# A nanobody against an archaeal transcription elongation factor

The target is a transcription elongation factor from a Candidatus Bathyarchaeota archaeon, possibly a single domain of it: MGGRKRRRKIIKRLPKRIPSVFTCPNCDSKSVTVEIDRKQEKAIVKCGNCGIWAEVPSPPIYEEVHAFNKFVDLYYANKVVAPKA

The starting binder is a 116-residue nanobody (VHH): QVQLQESGGGLVQPGGSLRLSCAASGDISSFYAMGWYRQSPGKQRELVATIFRSGDRNHVYSVKGRFTISRENAKNAWYLQMNSLKPEDTGVYYCHAAYSYEDQSWGQGTQVTVSS

The two are predicted to dock like this:
């Protein structure tokens, strides 16, 4: 059976994902990334430029942008691990 | 309650190398981040490098390409390899570990002096 029907089950992930990168509230560099641990329902949000980071809650329905927004809240509350101490 | 102890500091000439070690009194595999800070006279303690539980590493711009953080979970230790040292790297180096902002541990510091 050649060529008459499309095969739709072959590729589960077609396009390469582009990692989400966010602007750091501390240094203004576009260097903040989010690592989600689905098992623990937590995420680490960290800036690759200035090094601030925090752990935030990450329920299963939340995406990287939700973790980033919580991280920004923590930053303005002075509750992130800071590059100067 | 986890206690951290630095070692490996000393006096070295510009261009030289040192390897700092941090020994922890307990299991480090659960820390979210482990790192190194340094303090120059008259300044606040500042971040040098971090290694996250995932294995991701971050080095501040001024040390990129010269310093490398690494860890050995089985030995409850992490390290800072410092190459191509400059006089501006002089300071007290502290190891640091954290589960969160509220749950951080600091070592007592080891002196690094880069001087001709």
């Amino acid at each position: 059976m050649g060529g008459r029907k499309r095969r739709r089950k072959i590729i589960k992930r077609l396009p390469k994902r582009i990692p989400s990168v966010f602007t750091c509230p501390n240094c203004d560099s576009k260097s903040v990334t989010v690592e989600i641990d689905r098992k623990q329902e937590k995420a680490i949000v960290k800036c690759g430029n200035c090094g601030i980071w925090a752990e935030v809650p990450s329920p299963p329905i939340y995406e990287e942008v939700h973790a980033f927004n919580k991280f920004v809240d923590l930053y303005y509350a002075n509750k992130v691990v800071a590059p100067k101490a | 309650q986890v206690q951290l102890q630095e070692s490996g500091g000393g006096l070295v000439q510009p261009g030289g190398s040192l390897r700092l070690s941090c020994a922890a009194s307990g299991d480090i595999s659960s820390f979210y981040a482990m790192g190194w800070y340094r303090q120059s006279p008259g300044k606040q303690r500042e971040l040098v490098a971090t290694i996250f539980r995932s294995g991701d590493r971050n080095h501040v711009y001024s040390v990129k390409g010269r310093f490398t953080i690494s860890r050995e979970n089985a030995k409850n230790a992490w390290y800072l390899q410092m190459n191509s040292l400059k006089p501006e790297d002089t300071g007290v180096y502290y190891c640091h570990a954290a589960y969160s902002y509220e749950d951080q541990s600091w070592g007592q510091g080891t002196q690094v002096t880069v001087s001709s």

The site spans strands and loops of the target. The strands present hydrophobic I44 and W53, acidic E35, D37 and E55, and basic K46, along with C47 and G51. The loops contribute G48 to C50 and a C-terminal stretch from N78 to A85. Numbering runs sequentially along each chain and follows no antibody scheme.

All structures and effects here come from a computer model's assessment of the interface, and none is measured. Each mutant is made from the baseline, the best design up to that point, and is compared with it.

## The binder's CDR loops

There is reason to expect that Y99V/Y101S makes binding to the target weaker. The mutant swaps two CDR3 tyrosines for smaller residues. Neither it nor the starting design settles into a reliable pose, so there are no contacts to explain the drop, and the baseline is unchanged.

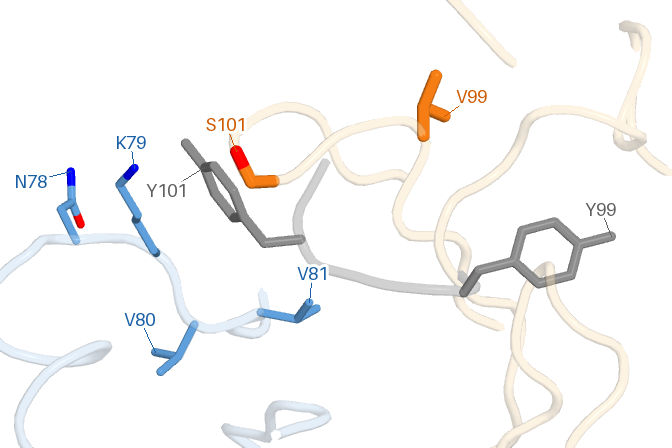
Y99V/Y101S beside target N78, K79, V80 and V81, with old side chains in gray, new ones in orange and target residues in blue. These views use one predicted model apiece and draw its polar contacts as dashes; a bond that most other predictions lack is treated as absent in the text.

In this model, Y32L/N58H appears to leave the binder far better at binding the target. A well-defined complex now emerges. L32 in CDR1 lies against target I44, W53 and E55, while H58 in CDR2 hydrogen-bonds to the backbone of target G48 and rests on G48, N49 and G51. Leucine plausibly suits the hydrophobic strand surface, and histidine offers the loop both a flat ring and a hydrogen-bonding group. The credit cannot be divided between them, and both enter the baseline.

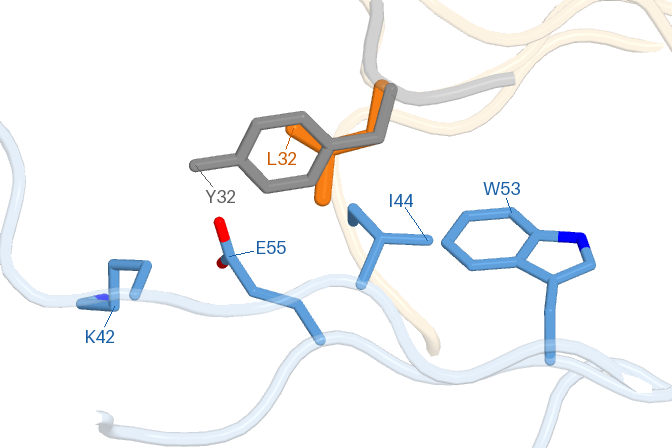
Y32L with target K42, I44, W53 and E55.

The Y99S mutant's affinity is estimated to be higher than that of the baseline. Neither residue at this CDR3 position keeps a steady contact with the target, and binder S54 loses a hydrogen bond to target E35, so the contacts do not explain the gain. An effect on the shape of CDR3 is possible. S99 is carried forward.

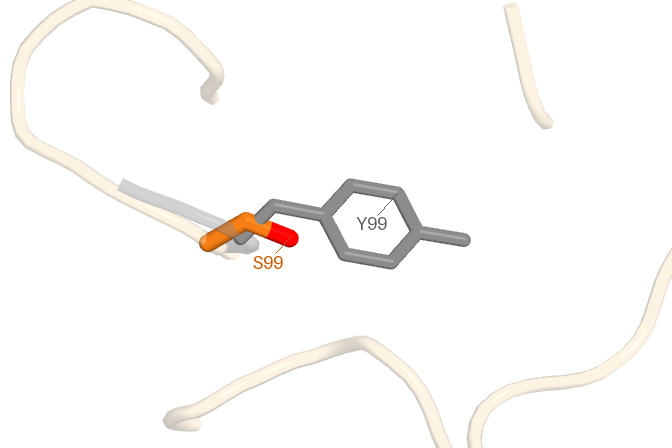
Y99S, with no target residue near enough to be drawn.

## CDR2, CDR3 and the target's C-terminal stretch

With S54R/Y101H on the binder, predicted affinity falls far below the baseline's. In CDR2, S54 only grazes target E35, whereas R54 forms a salt bridge with target D37. In CDR3, H101 keeps the tyrosine's hydrogen bond to the backbone of target N78 and its packing on K79 and V80, but stops packing on N78.

Three framework hydrogen bonds also disappear: those from binder Y37, R45 and L47 to the backbone of target A82, A85 and P83, respectively. A looser hold on this stretch may outweigh the new salt bridge, though either replacement could be the cause. Neither is kept.

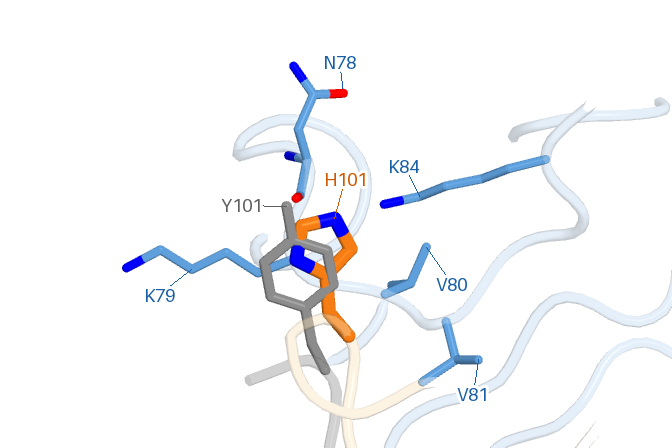
Y101H with target N78, K79, V80, V81 and K84.

Here is what S54H/Y101F does in the model: it lowers affinity sharply. H54 gains packing and a hydrogen bond with target E35. F101 still lies along target N78, K79 and V80, but it has no hydroxyl and the bond to the N78 backbone is gone. That bond may matter, or a larger residue at binder position 54 may be unwelcome despite its added contacts. The pair is dropped.

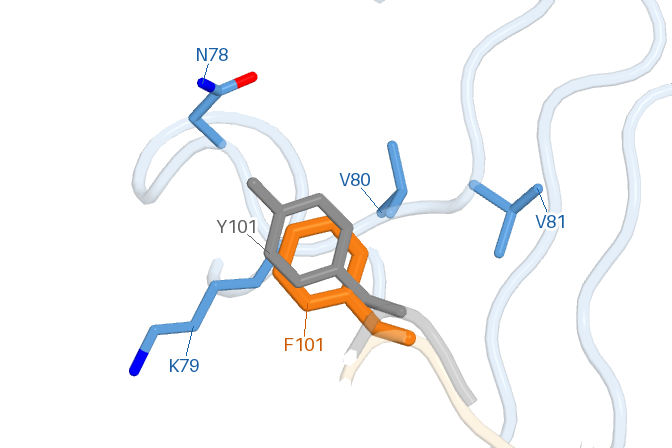
Y101F with target N78, K79, V80 and V81.

Through F52E/Y101E, the binder's predicted affinity falls steeply. In the baseline, F52 of CDR2 sits on target I44, K46 and W53, while Y101 covers target N78 to V80. With both rings replaced by carboxylates, the model finds no dependable pose. Although each patch includes a lysine, opposite charge seems a poor substitute for aromatic packing in at least one of them. Both rings stay in the baseline.

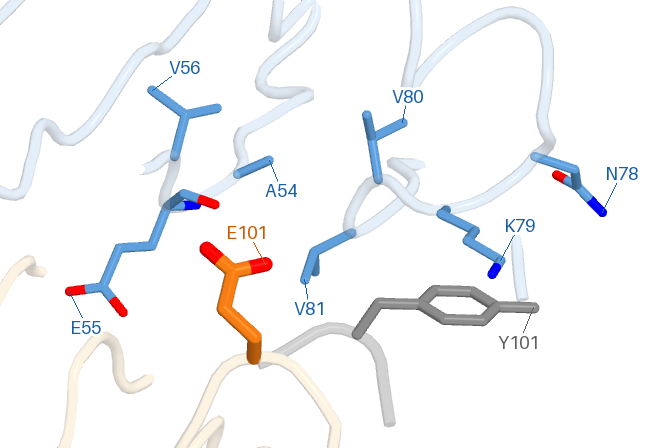
Y101E, laid onto the baseline pose, with target A54 to V56 and N78 to V81.

## The strand surface around target W53

There is reason to expect that L32Q makes binding neither stronger nor weaker. In the current baseline, L32 contacts target W53 and E55. Q32 packs on target I44 and W53 and hydrogen-bonds to E55. This position evidently tolerates a polar residue, perhaps because the new bond offsets the cost of placing an amide by a hydrophobic surface. With no clear gain, L32 stays.

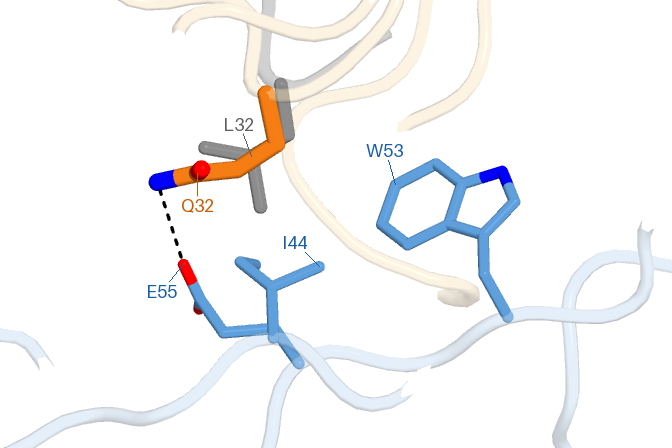
L32Q with target I44, W53 and E55.

In this model, L32F/Y101H appears to leave the binder much worse at binding. F32 adds target I44 to the leucine's contacts with W53 and E55. H101 again holds its bond to the backbone of target N78 while losing its packing on that residue. Y101H now features in two large predicted losses, which makes it a suspect, but it is never tested alone and the bulk of F32 could contribute. The mutant is set aside.

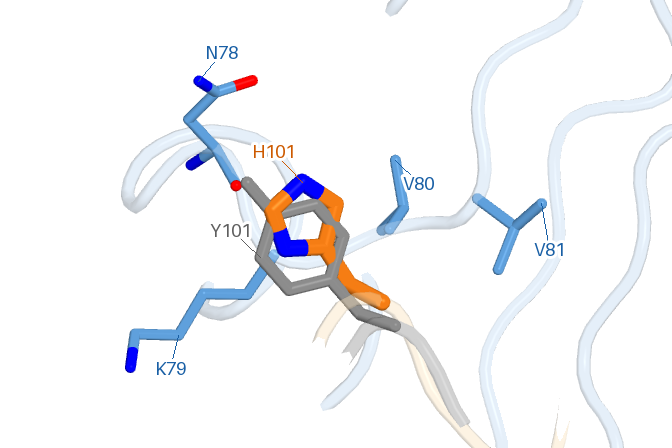
Y101H with target N78, K79, V80 and V81.

The F52D/Q104I mutant's affinity is estimated to be far lower than the baseline's. No convincing pose remains. Q104 in CDR3 only brushes target V81, whereas F52 covers target I44, K46 and W53. Putting a short, charged side chain on that largely nonpolar patch is the likelier cause, although the pairing leaves this unproven. Neither replacement is retained.

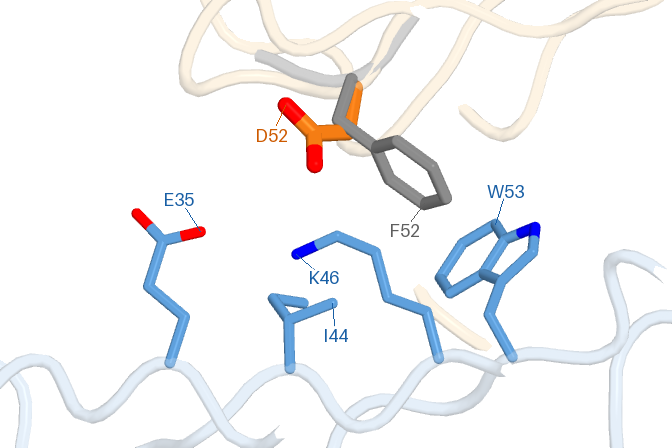
F52D, laid onto the baseline pose, with target E35, I44, K46 and W53.

With S100K on the binder, computed affinity decreases greatly. S100 in CDR3 makes only a glancing contact with target V81, and K100 makes no steady contact at all. So small a change in contacts does not account for the result. The lysine's length or charge might disturb the loop next to binder Y101, and the serine remains.

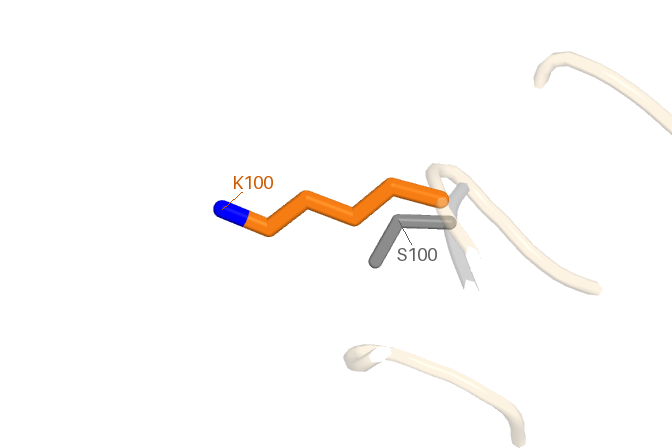
S100K, with no target residue near enough to be drawn.

Here is the predicted effect of F52M/S54D: it lowers affinity by a wide margin. The model can no longer place the binder with confidence. Methionine is hydrophobic but lacks the flat face that F52 presents to target I44, K46 and W53. Aspartate at position 54 would also bring a negative charge near target E35, which S54 just reaches. Either could be responsible, and both are discarded.

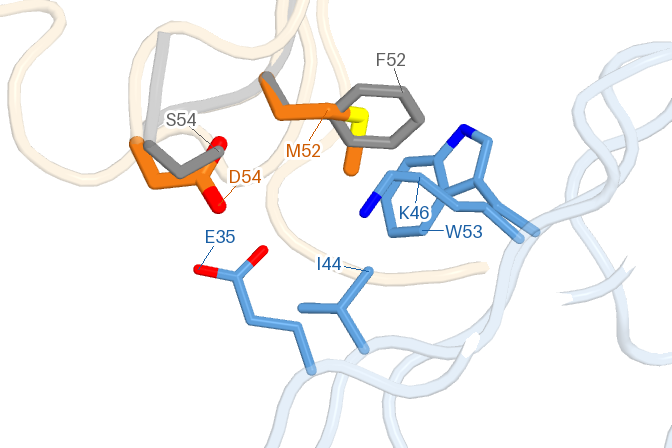
F52M/S54D, laid onto the baseline pose, with target E35, I44, K46 and W53.

Through F52Y alone, the binder's modelled affinity drops steeply. One added hydroxyl is enough to replace the packing on target I44, K46 and W53 with an uncertain pose. This is the most direct evidence on binder position 52, and it suggests a snug site with no room or no partner for a polar tip. F52 stays.

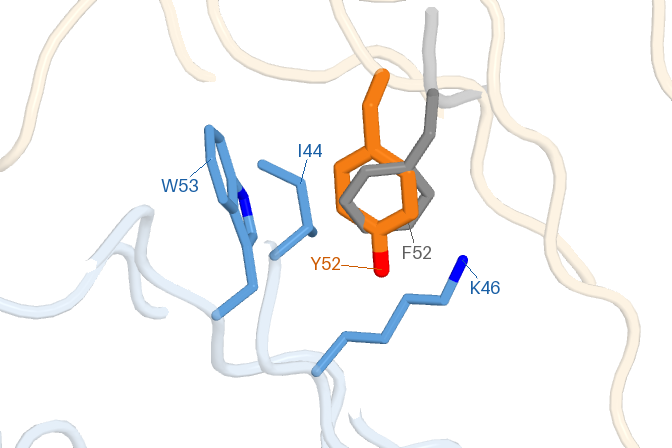
F52Y with target I44, K46 and W53.

There is reason to expect that L32F/F52L makes binding much weaker. The two binder residues, which both contact target W53 in the baseline, exchange side chains, and the complex loses its defined pose. The earlier mutant with F32 does hold a pose, so suspicion leans toward F52L. Hydrophobicity alone may not be enough at position 52, and the swap is not adopted.

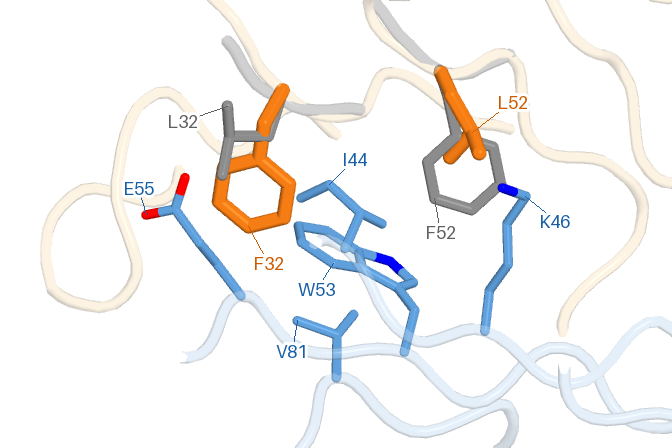
L32F/F52L, laid onto the baseline pose, with target I44, K46, W53, E55 and V81.

In this model, L32V/S54W appears to leave the binder far worse at binding. V32 packs on target I44 and W53 but gives up the leucine's contact with E55. W54 spreads over target E35 and I44, where serine hardly touches. As with arginine and histidine, a larger residue at position 54 gains contacts in a mutant that fares poorly, though always alongside another replacement. The baseline stands.

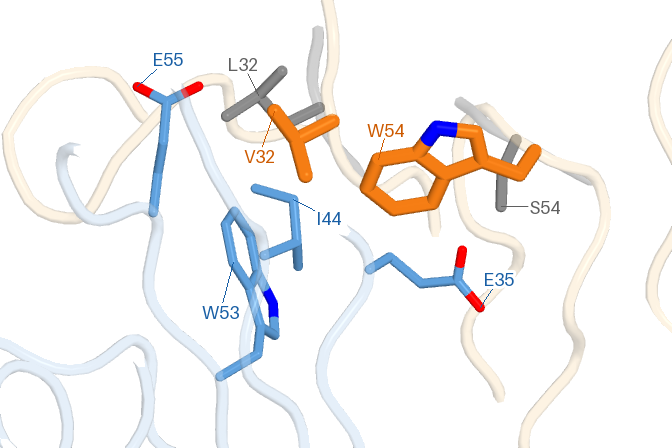
L32V/S54W with target E35, I44, W53 and E55.

The L32Y/A33V mutant's affinity is estimated to be far below the baseline's. It restores the starting tyrosine and enlarges the adjacent CDR1 alanine, which rests directly on target W53. Like the starting design, it has no reliable pose. Crowding around the tryptophan by either replacement is a reasonable inference, and neither is carried forward.

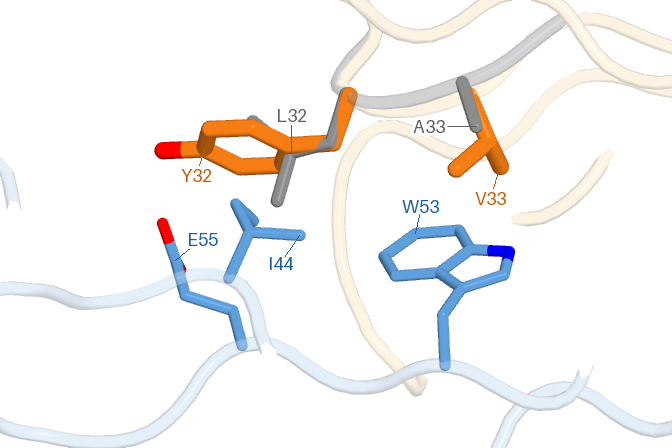
L32Y/A33V, laid onto the baseline pose, with target I44, W53 and E55.

## The polar edges of the site

With L32P/H58K on the binder, predicted affinity decreases relative to the baseline. P32 packs on target I44, W53 and E55. K58 hydrogen-bonds to the backbone of target G48 and N49 and packs on G48, but lacks the histidine's packing on N49 and G51. Binder L47 also loses contact with target G51.

Elsewhere, binder R53 gains packing on target I44 and a salt bridge with E55, and binder S54 regains its bond to target E35. The added polar contacts do not yield a net benefit, perhaps because coverage of G51 is lost or because proline constrains CDR1. The mutant is not kept.

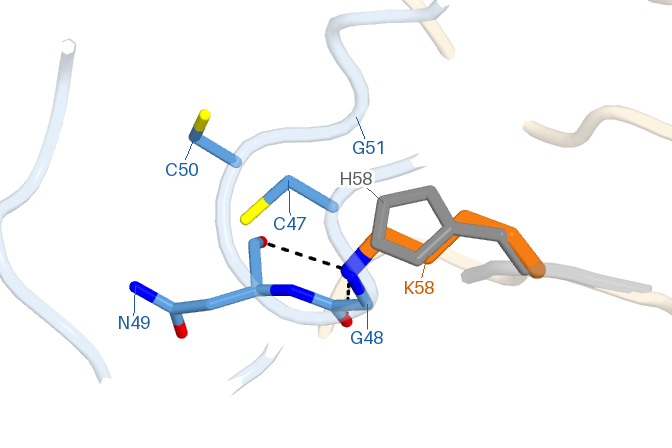
H58K with target C47, G48, N49, C50 and G51.

Here is what D56S/Y101I does in the model: it lowers affinity greatly. D56 in CDR2 packs on target K46 and forms a salt bridge with it, while lying close to the like charge of target E35. Serine would relieve that repulsion but forfeit the bridge, and isoleucine cannot supply the side-chain hydrogen bond from Y101 to target N78. No trustworthy pose survives to separate these effects, and both original residues remain.

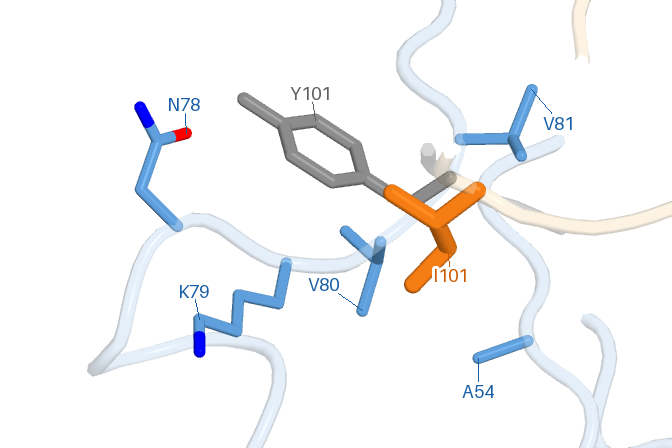
Y101I, laid onto the baseline pose, with target A54 and N78 to V81.

Through L32N/M34N, the binder's predicted affinity rises. Where L32 lies on target W53 and E55, N32 packs on I44 and W53 and hydrogen-bonds to E55. Position 34, also in CDR1, has no steady target contact before or after. Since Q32 makes the same contacts without a gain, the benefit could come from the shorter amide or from an indirect effect of M34N. Both replacements join the baseline.

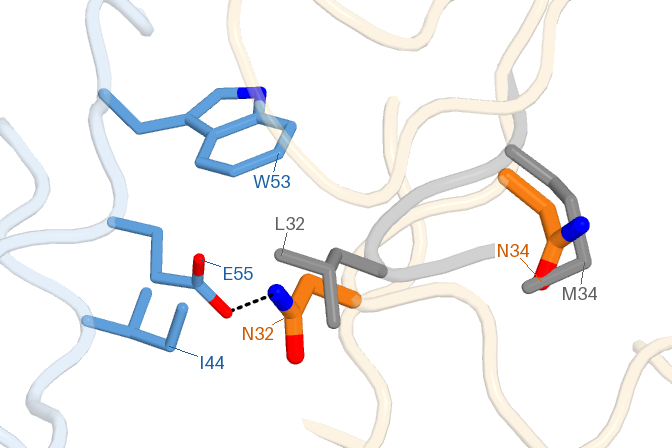
L32N/M34N with target I44, W53 and E55.

## The whole interface

The best design overall carries Y32N/M34N/N58H/Y99S relative to the start. It has a confidently modelled interface and is predicted to bind far better than the starting nanobody.

Its sequence is: QVQLQESGGGLVQPGGSLRLSCAASGDISSFNANGWYRQSPGKQRELVATIFRSGDRHHVYSVKGRFTISRENAKNAWYLQMNSLKPEDTGVYYCHAASSYEDQSWGQGTQVTVSS

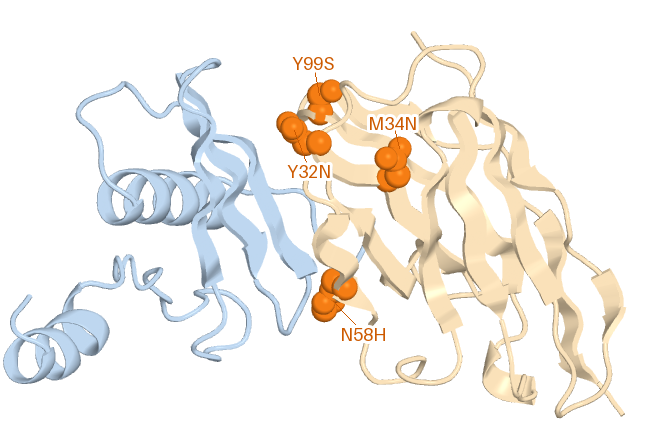
The final complex, with the target in pale blue, the binder in pale orange and side chains that differ from the start as orange spheres.

## What the target wants from a binder

The predictions favor close packing around target I44 and W53, supplied by binder N32, A33, F52 and A98. Phenylalanine at 52 looks essential, since even tyrosine abolishes the modelled pose. Position 32 does best with a medium-sized residue, either leucine or an amide that can bond to target E55, and position 33 is probably best left small.

Around this core, the favored design has binder S54 bonding to target E35, D56 pairing with target K46, and H58 covering target N49 to G51 while bonding to the G48 backbone. On the target's C-terminal stretch, binder Y101 bonds to the N78 backbone and packs on K79 and V80. The framework holds the rest: binder Y37, R45 and L47 bond to the backbone of target A82, A85 and P83, binder E46 pairs with target K84, and binder W106 rests on target A85.

The predictions favor serine at binder positions 99 and 100, and argue against lysine at 100 and any of the tested replacements at 52. Bulk at 32, 33 or 54 and changes to D56 or Y101 also look risky, though that evidence comes from paired replacements. An extra salt bridge or hydrogen bond is no guarantee of better predicted binding, so existing packing and backbone contacts are worth preserving first.